# Substitutions in a minibinder against the toxin RelE

Target, the addiction module toxin RelE from Pseudomonadota: MSNFELAIHPGAEKEWSKLDGSIKRRFKEKLATERLINPRIAKDALRELPDCYKIKITTPQYRLIYHVNDQERILTILAVTTRDDVYDELRARLK

Starting design, a 64-residue minibinder: MKTKEEKEEIVKKAIDIFGTLIKNFLFMVKLTDSIEDEKKILKIYIKLFEKYMKEFVEAYEKNQ

In silico complex, binder last:
Amino acid sequence: MSNFELAIHPGAEKEWSKLDGSIKRRFKEKLATERLINPRIAKDALRELPDCYKIKITTPQYRLIYHVNDQERILTILAVTTRDDVYDELRARLK
Amino acid sequence: MKTKEEKEEIVKKAIDIFGTLIKNFLFMVKLTDSIEDEKKILKIYIKLFEKYMKEFVEAYEKNQ
């Protein structure tokens, strides 16, 4: 059982701050109870970005994208967005 | 059949786990806008703390 430290990219922090509280709560629950314990969920892996995964909610539709660093045991929130087509932005945030 | 060194390693792992749990709780609170959300996050973390404490106690005692 893994136990990851949570971090957030400055760009994602700005996106997070605009969310309704109920959306924040749903993401926080999923992170705390599932992804910070077991972050590599195969069905949620992003194809075009290594070590990146999504949490998706559907009412309203939002995606939280995070990166996993196994060596440091850090899960970093990279983006919170309504759109599917943010890969260039995600690449920039990974450096 | 745990030696003194093995028990120390179990304790070191537990300290790391609980330390990370506390850091994440504080981080989650900073991401929270309301007292009601803080209470809900606290309830989640109390359950996580209980889970990891039970696992630690079981690991420590099973090798007596």

The site comprises the target's N-terminal residues M1 to F4, the strand from E5 to I8, and a helical surface that includes W16 and the basic residues K24, R25 and K28. Binder helix 1 follows the strand, where its N24 hydrogen-bonds to the target backbone and its F27 and M28 rest against target L6. Binder L31 meets target W16, while the binder's loop and the beginning of helix 2 face the basic patch. Farther along helix 2, binder Y52 reaches target M1.

All structures and binding outcomes described here come from computation, not from experiment.

## N24D and K40R

Together, N24D and K40R are expected to enhance affinity over the starting design. Binder D24 keeps the hydrogen bond to the backbone of target L6, gives up the one to F4, and touches target L36 instead of E5. Binder R40, like the lysine, sits near the like-charged target R25. Elsewhere, binder D16 trades a salt bridge with target R73 for a hydrogen bond to S2, and binder Y52 shifts from target M1 to N3. Neither substitution can be credited alone, and both enter the running best.

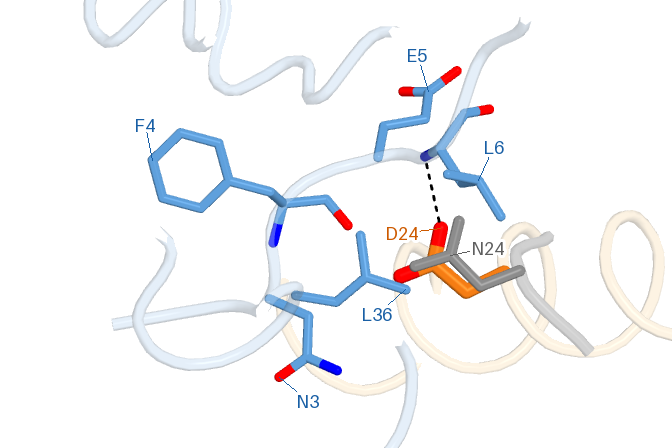
N24D beside target N3, F4, E5, L6 and L36, with the old side chain gray, the new one orange and target residues blue. In every panel, a dashed line is a polar contact in that particular model; the discussion ignores those that don't recur across predictions.

## I17Q

I17Q is predicted to be harmless but no help. The helix 1 isoleucine lies against target M1 and S2, whereas glutamine hydrogen-bonds to the M1 backbone. Binder I41 also loses contact with target K28. The new bond may simply offset the lost packing, and the running best keeps I17.

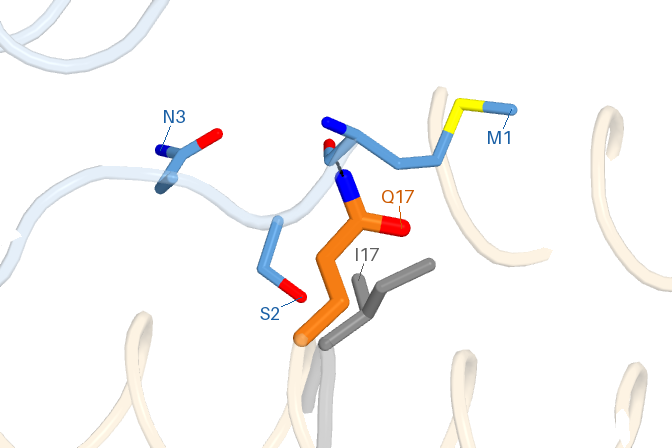
I17Q beside target M1, S2 and N3.

## T20N and T32E

The variant with T20N and T32E is computed to be strongly unfavorable. Binder N20 replaces packing against target N3 with hydrogen bonds to S2 and the N3 backbone. In the binder loop, E32 forms a salt bridge with target K28 where threonine made a hydrogen bond. These plausible contacts do not explain the result, although removing water from polar groups can cost more than their new bonds return. Neither substitution is kept.

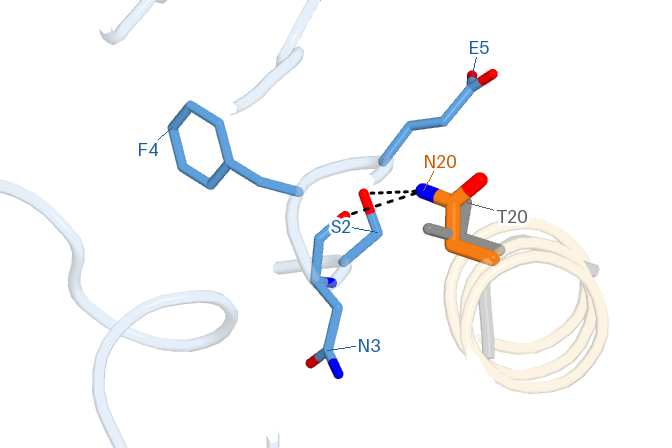
T20N beside target S2, N3, F4 and E5.

## T20N and M28Y

Pairing T20N with M28Y is expected to reduce affinity sharply. The complex cannot be modelled reliably, so its contacts are unknown. In the running best, binder M28 nestles among target L6, K28, L31 and A32, where a rigid aromatic ring may not fit. T20N could also be responsible, and both are dropped.

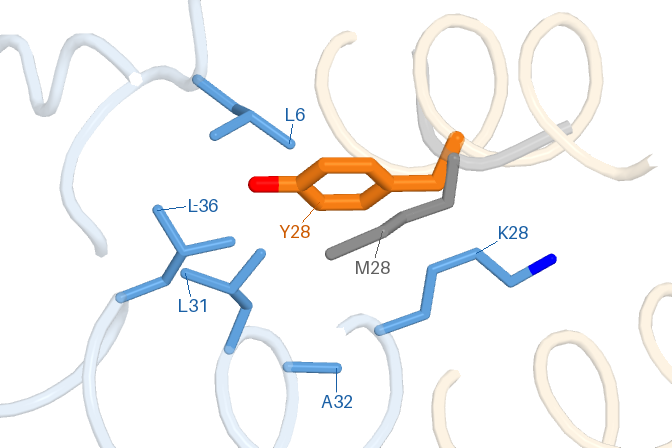
M28Y, laid onto the earlier design's pose, among target L6, K28, L31, A32 and L36.

## D24M and T32F

D24M with T32F is predicted to be very harmful, and no dependable binding arrangement emerges. The original side chains both make hydrogen bonds, binder D24 to the backbone of target L6 and binder T32 to target K28. Larger nonpolar replacements would probably forfeit those bonds and might crowd the interface. The running best stands.

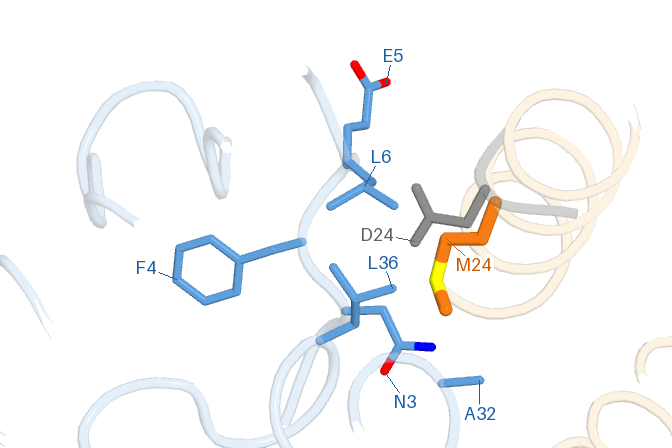
D24M near target N3 to L6, A32 and L36.

## T20L and I41W

A large reduction in affinity is expected from T20L with I41W, which leave the binder's placement uncertain. In the running best, binder T20 touches target N3, and I41 on binder helix 2 leans on target K28. Both replacements add bulk, so crowding at either site is a possible cause. Neither is retained.

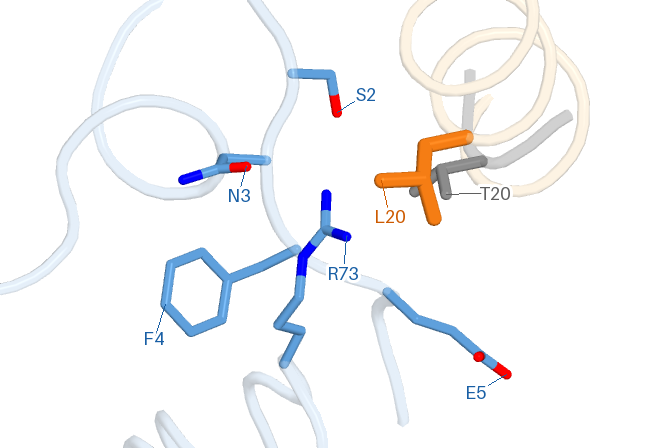
T20L near target S2 to E5 and R73.

## F27Q and L31F

The combination of F27Q and L31F is computed to be highly unfavorable. Binder F27 covers target L6, A7 and I8, but glutamine reaches only L6. Binder F31 spreads over target L6, I8, W16, K28 and I77, yet lacks the hydrogen bond that the leucine's backbone makes to W16. Wider packing apparently cannot make up for that bond, the reduced strand coverage, or both. The variant is set aside.

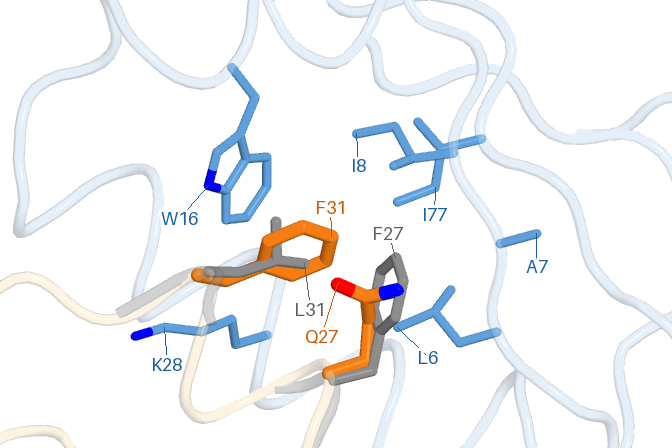
L31F and F27Q among target L6, A7, I8, W16, K28 and I77.

## T20K and M28W

T20K and M28W together are predicted to be severely harmful, with no trustworthy model of the complex. Tryptophan may be too large for the space that binder M28 occupies between target L6 and A32, as suspected for tyrosine. Again, however, binder position 20 changes too, here to a long charged side chain, so the cause is unresolved. Both are discarded.

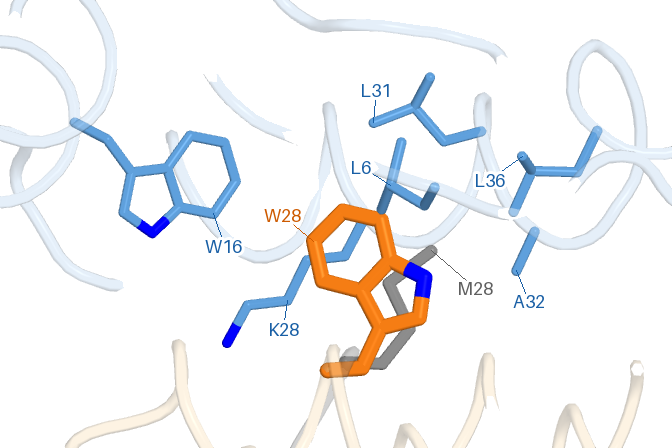
M28W among target L6, W16, K28, L31, A32 and L36.

## F27L and T32S

Enhanced affinity is expected from F27L with T32S. Binder L27 still covers target L6, A7 and I8, and binder S32 still hydrogen-bonds to target K28. Nearby, binder T20 and D24 gain contact with target E5, and binder L21 with target N3, while binder D16 and D24 let go of target S2 and L36, respectively. Smaller side chains of the same character may let helix 1 settle better along the strand. The pair joins the running best, their separate effects unknown.

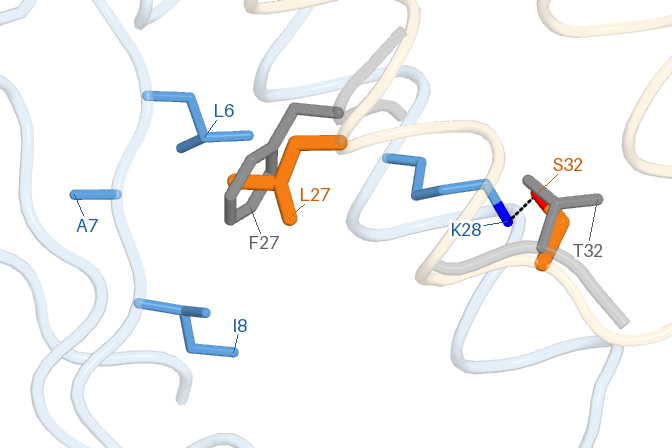
F27L and T32S with target L6, A7, I8 and K28.

## M28L

M28L is computed to be neutral. Leucine holds on to target L6 and K28 but no longer reaches target L31 or A32. Binder K30 loses its salt bridge to target E13 and binder S32 its bond to target K28, while binder D24 and I44 pick up target L36 and A32, respectively. These changes seem to balance, and M28 stays.

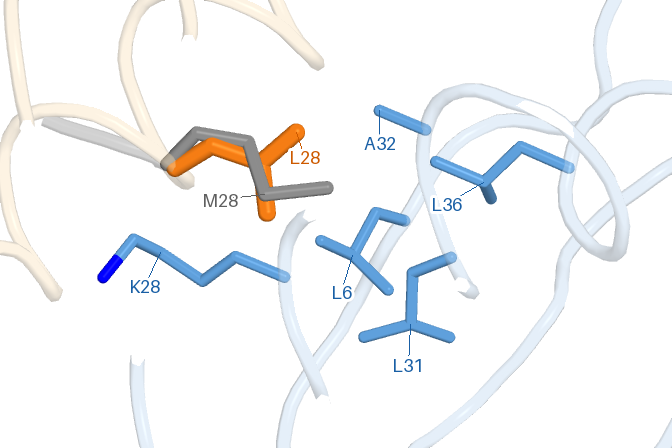
M28L among target L6, K28, L31, A32 and L36.

## I17L and D24Y

I17L combined with D24Y is expected to reduce affinity greatly, and the binder cannot be placed with confidence. I17L reshapes a nonpolar side chain beside target S2. D24Y puts a large ring where a short polar group bonds to the backbone of target L6. That is the more drastic change chemically, but this variant alone cannot assign the blame. It is not carried forward.

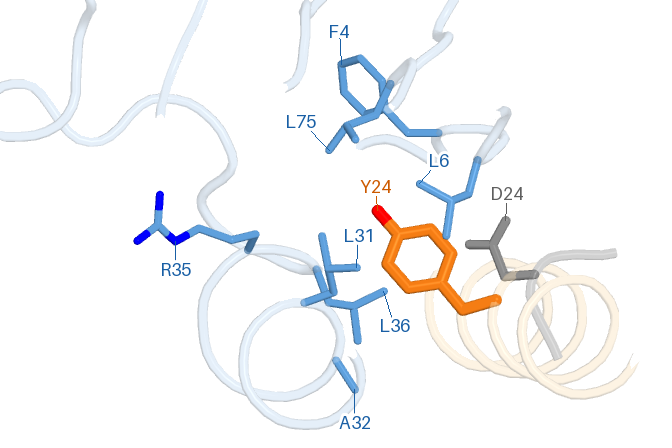
D24Y among target F4, L6, L31, A32, R35, L36 and L75.

## K23R and K30R

Little change in affinity is expected from K23R with K30R. Binder K23 only grazes target E5, whereas arginine lies against it and forms a salt bridge. Binder R30 preserves the lysine's bridge to target E13. Water competes well for charged groups, which may explain why the added pairing brings no gain. The running best keeps both lysines.

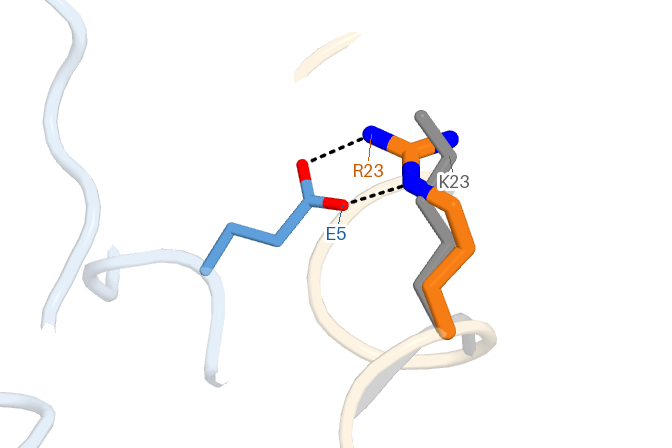
K23R beside target E5.

## V29A

V29A is predicted to be harmless. Neither side chain at this helix 1 position makes lasting contact with the target. Salt bridges appear elsewhere, from binder K23 to target E5 and from binder D37 to target R25, without a computed benefit. V29 is retained.

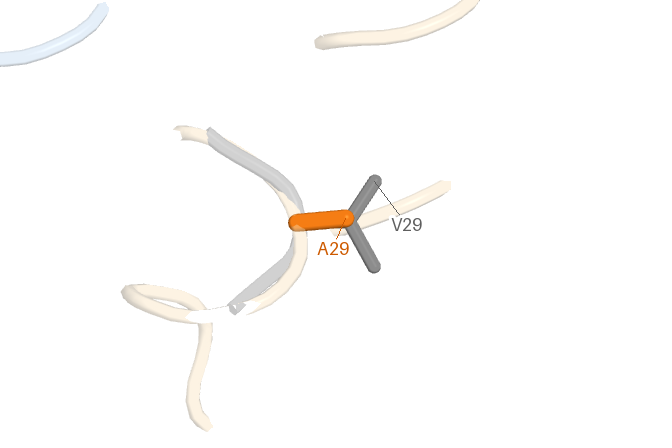
V29A, with no target residue close enough to be drawn.

## K47G

The computed effect of K47G is negligible. This position on binder helix 2 does not steadily engage the target before or after the substitution. Glycine generally destabilizes helices, but no such cost is evident in this outcome. The running best is unchanged.

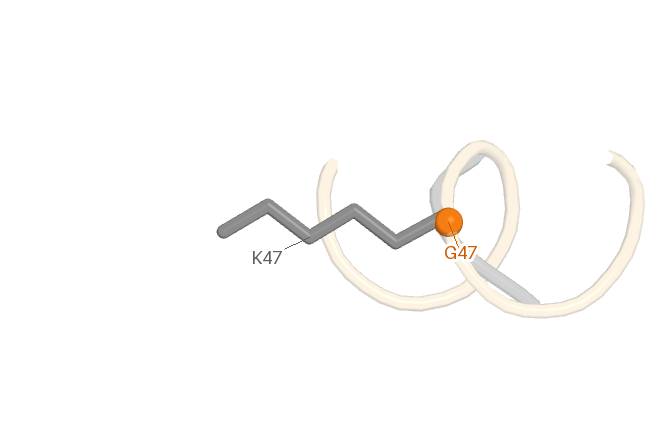
K47G, with no target residue near enough to show.

## K23R and E38S

K23R with E38S is expected to leave affinity about the same. Binder R23 again forms a salt bridge with target E5, while position 38 on binder helix 2 has no persistent target partner as either residue. The bridge again appears to add little, and neither substitution is adopted.

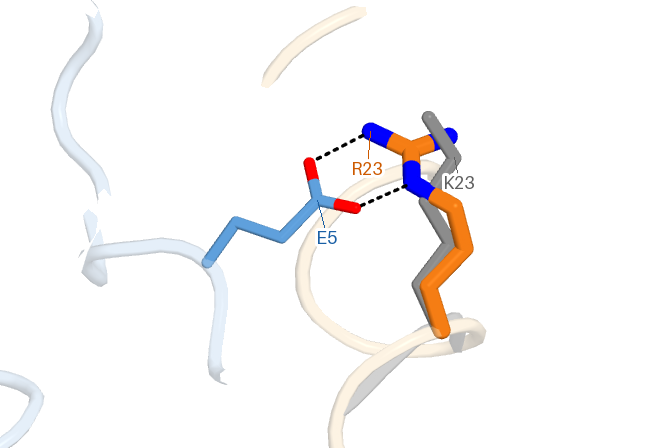
K23R and the neighboring target E5.

## L31R

On its own, L31R is predicted to be very harmful, yielding no reliable bound structure. Binder L31 rests against target W16 and hydrogen-bonds to it through the backbone. Arginine probably brings a long, charged side chain into largely nonpolar surroundings, with the positive target K28 also close by. The leucine is kept.

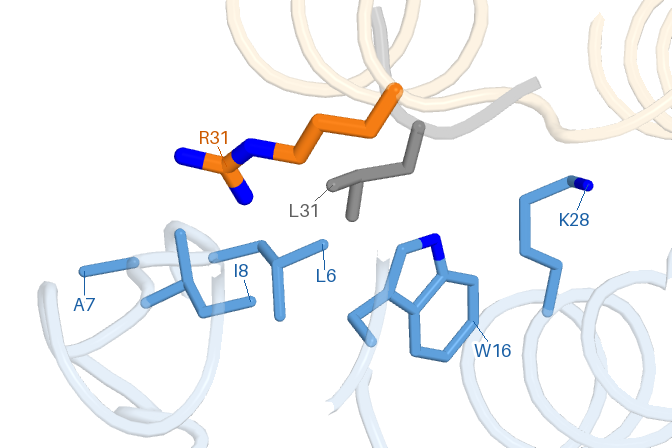
L31R, laid onto the earlier design's pose, near target L6, A7, I8, W16 and K28.

## L21S and L31F

L21S with L31F is computed to be strongly unfavorable. Binder S21 swaps packing against target N3 for a hydrogen bond, and binder L27 loses target A7. Binder F31 touches target I8 and W16, but the backbone hydrogen bond to W16 disappears again. That recurrence suggests the ring displaces the end of helix 1, although L31F is not isolated in either variant. The running best stands.

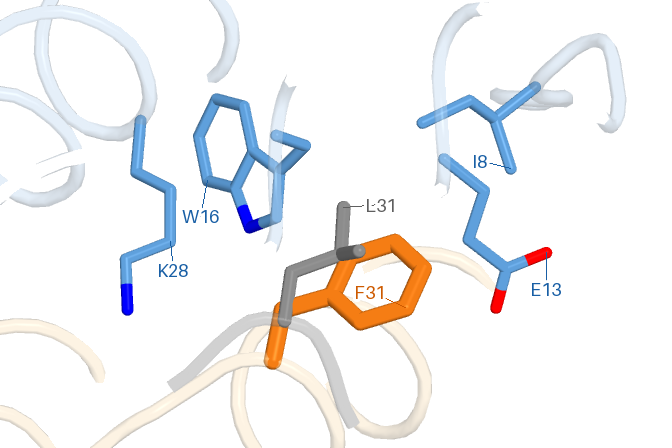
L31F among target I8, E13, W16 and K28.

## I17L

I17L alone is predicted to be helpful. In the running best, isoleucine touches only target S2, whereas leucine spans M1, S2 and N3. Binder D24 gains a hydrogen bond to target N3 as binder T20 loses contact with it, and binder Y52 now touches target M1 and bonds to the S2 backbone. Moving the side chain's branch outward may improve the fit to the target's N-terminus. I17L enters the running best, and its result points to D24Y as the damaging member of their earlier pairing.

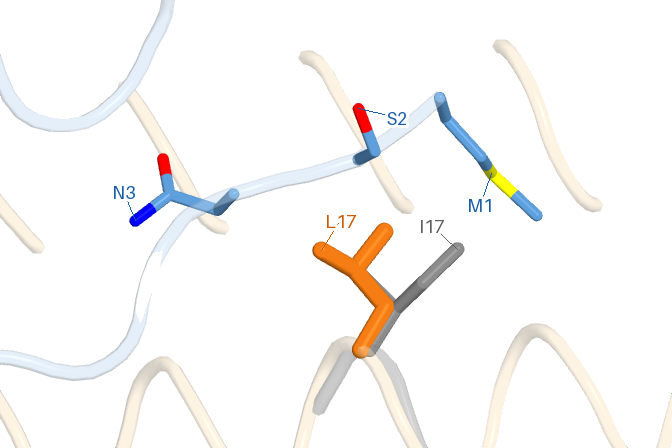
I17L beside target M1, S2 and N3.

## T20V and M28L

Together, T20V and M28L are predicted to be harmless, with no gain. Binder V20 touches target E5 just as the similarly shaped threonine does, suggesting that the hydroxyl is dispensable. Binder L28 again keeps target L6 and K28 while losing A32. Neither is carried forward.

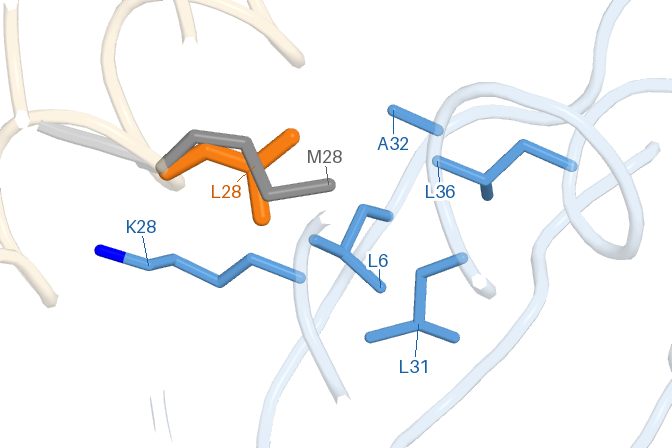
M28L with target L6, K28, L31, A32 and L36.

## The resulting design

The overall best carries I17L, N24D, F27L, T32S and K40R. Its interface is modelled with confidence, and the substitutions together are expected to enhance affinity greatly over the starting design.

Final sequence: MKTKEEKEEIVKKAIDLFGTLIKDFLLMVKLSDSIEDEKRILKIYIKLFEKYMKEFVEAYEKNQ

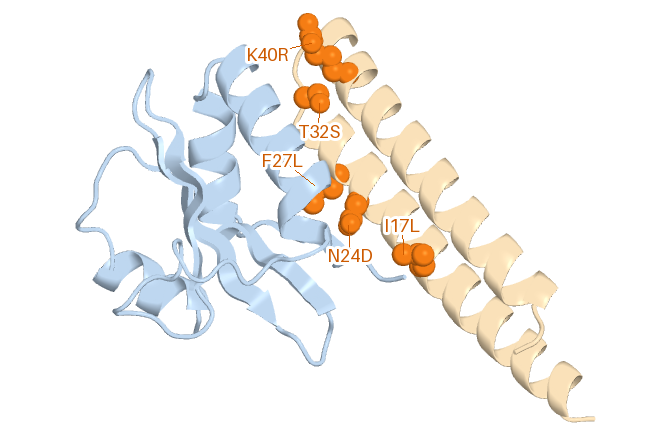
The final complex, with the target pale blue, the binder pale orange and side chains that differ from the start as orange spheres.

## What RelE wants from a binder

The predictions favor a helix laid closely along the target's N-terminus and strand, presenting medium-sized nonpolar side chains. Binder L17 fits target M1 to N3, binder L27 covers target L6 to I8, and methionine or leucine at binder position 28 meets target L6 and K28. Leucine is preferred at binder position 31, where it combines packing with a backbone hydrogen bond to target W16.

Compact side chains are favored among these: aspartate at binder position 24 for the target L6 backbone, serine at 32 for target K28, and threonine or valine at 20 beside target E5. In the final model, binder D33 and D37 pair with target K24 and K28, binder I41, I44 and Y45 cover the target helix from K28 to T33, and binder Y52 holds the target's N-terminus. No variant isolates the importance of these supporting contacts.

The predictions most clearly disfavor arginine at binder position 31 and tyrosine at 24. Aromatic rings at 28, 31, 32 or 41, asparagine, leucine or lysine at 20, and L21S, D24M, F27Q and T32E are also suspect, though seen only in pairs. An extra salt bridge to target E5 and changes away from the interface bring no predicted gain. What the predictions favor is modest reshaping that preserves nonpolar coverage and the hydrogen bonds to target L6 and W16.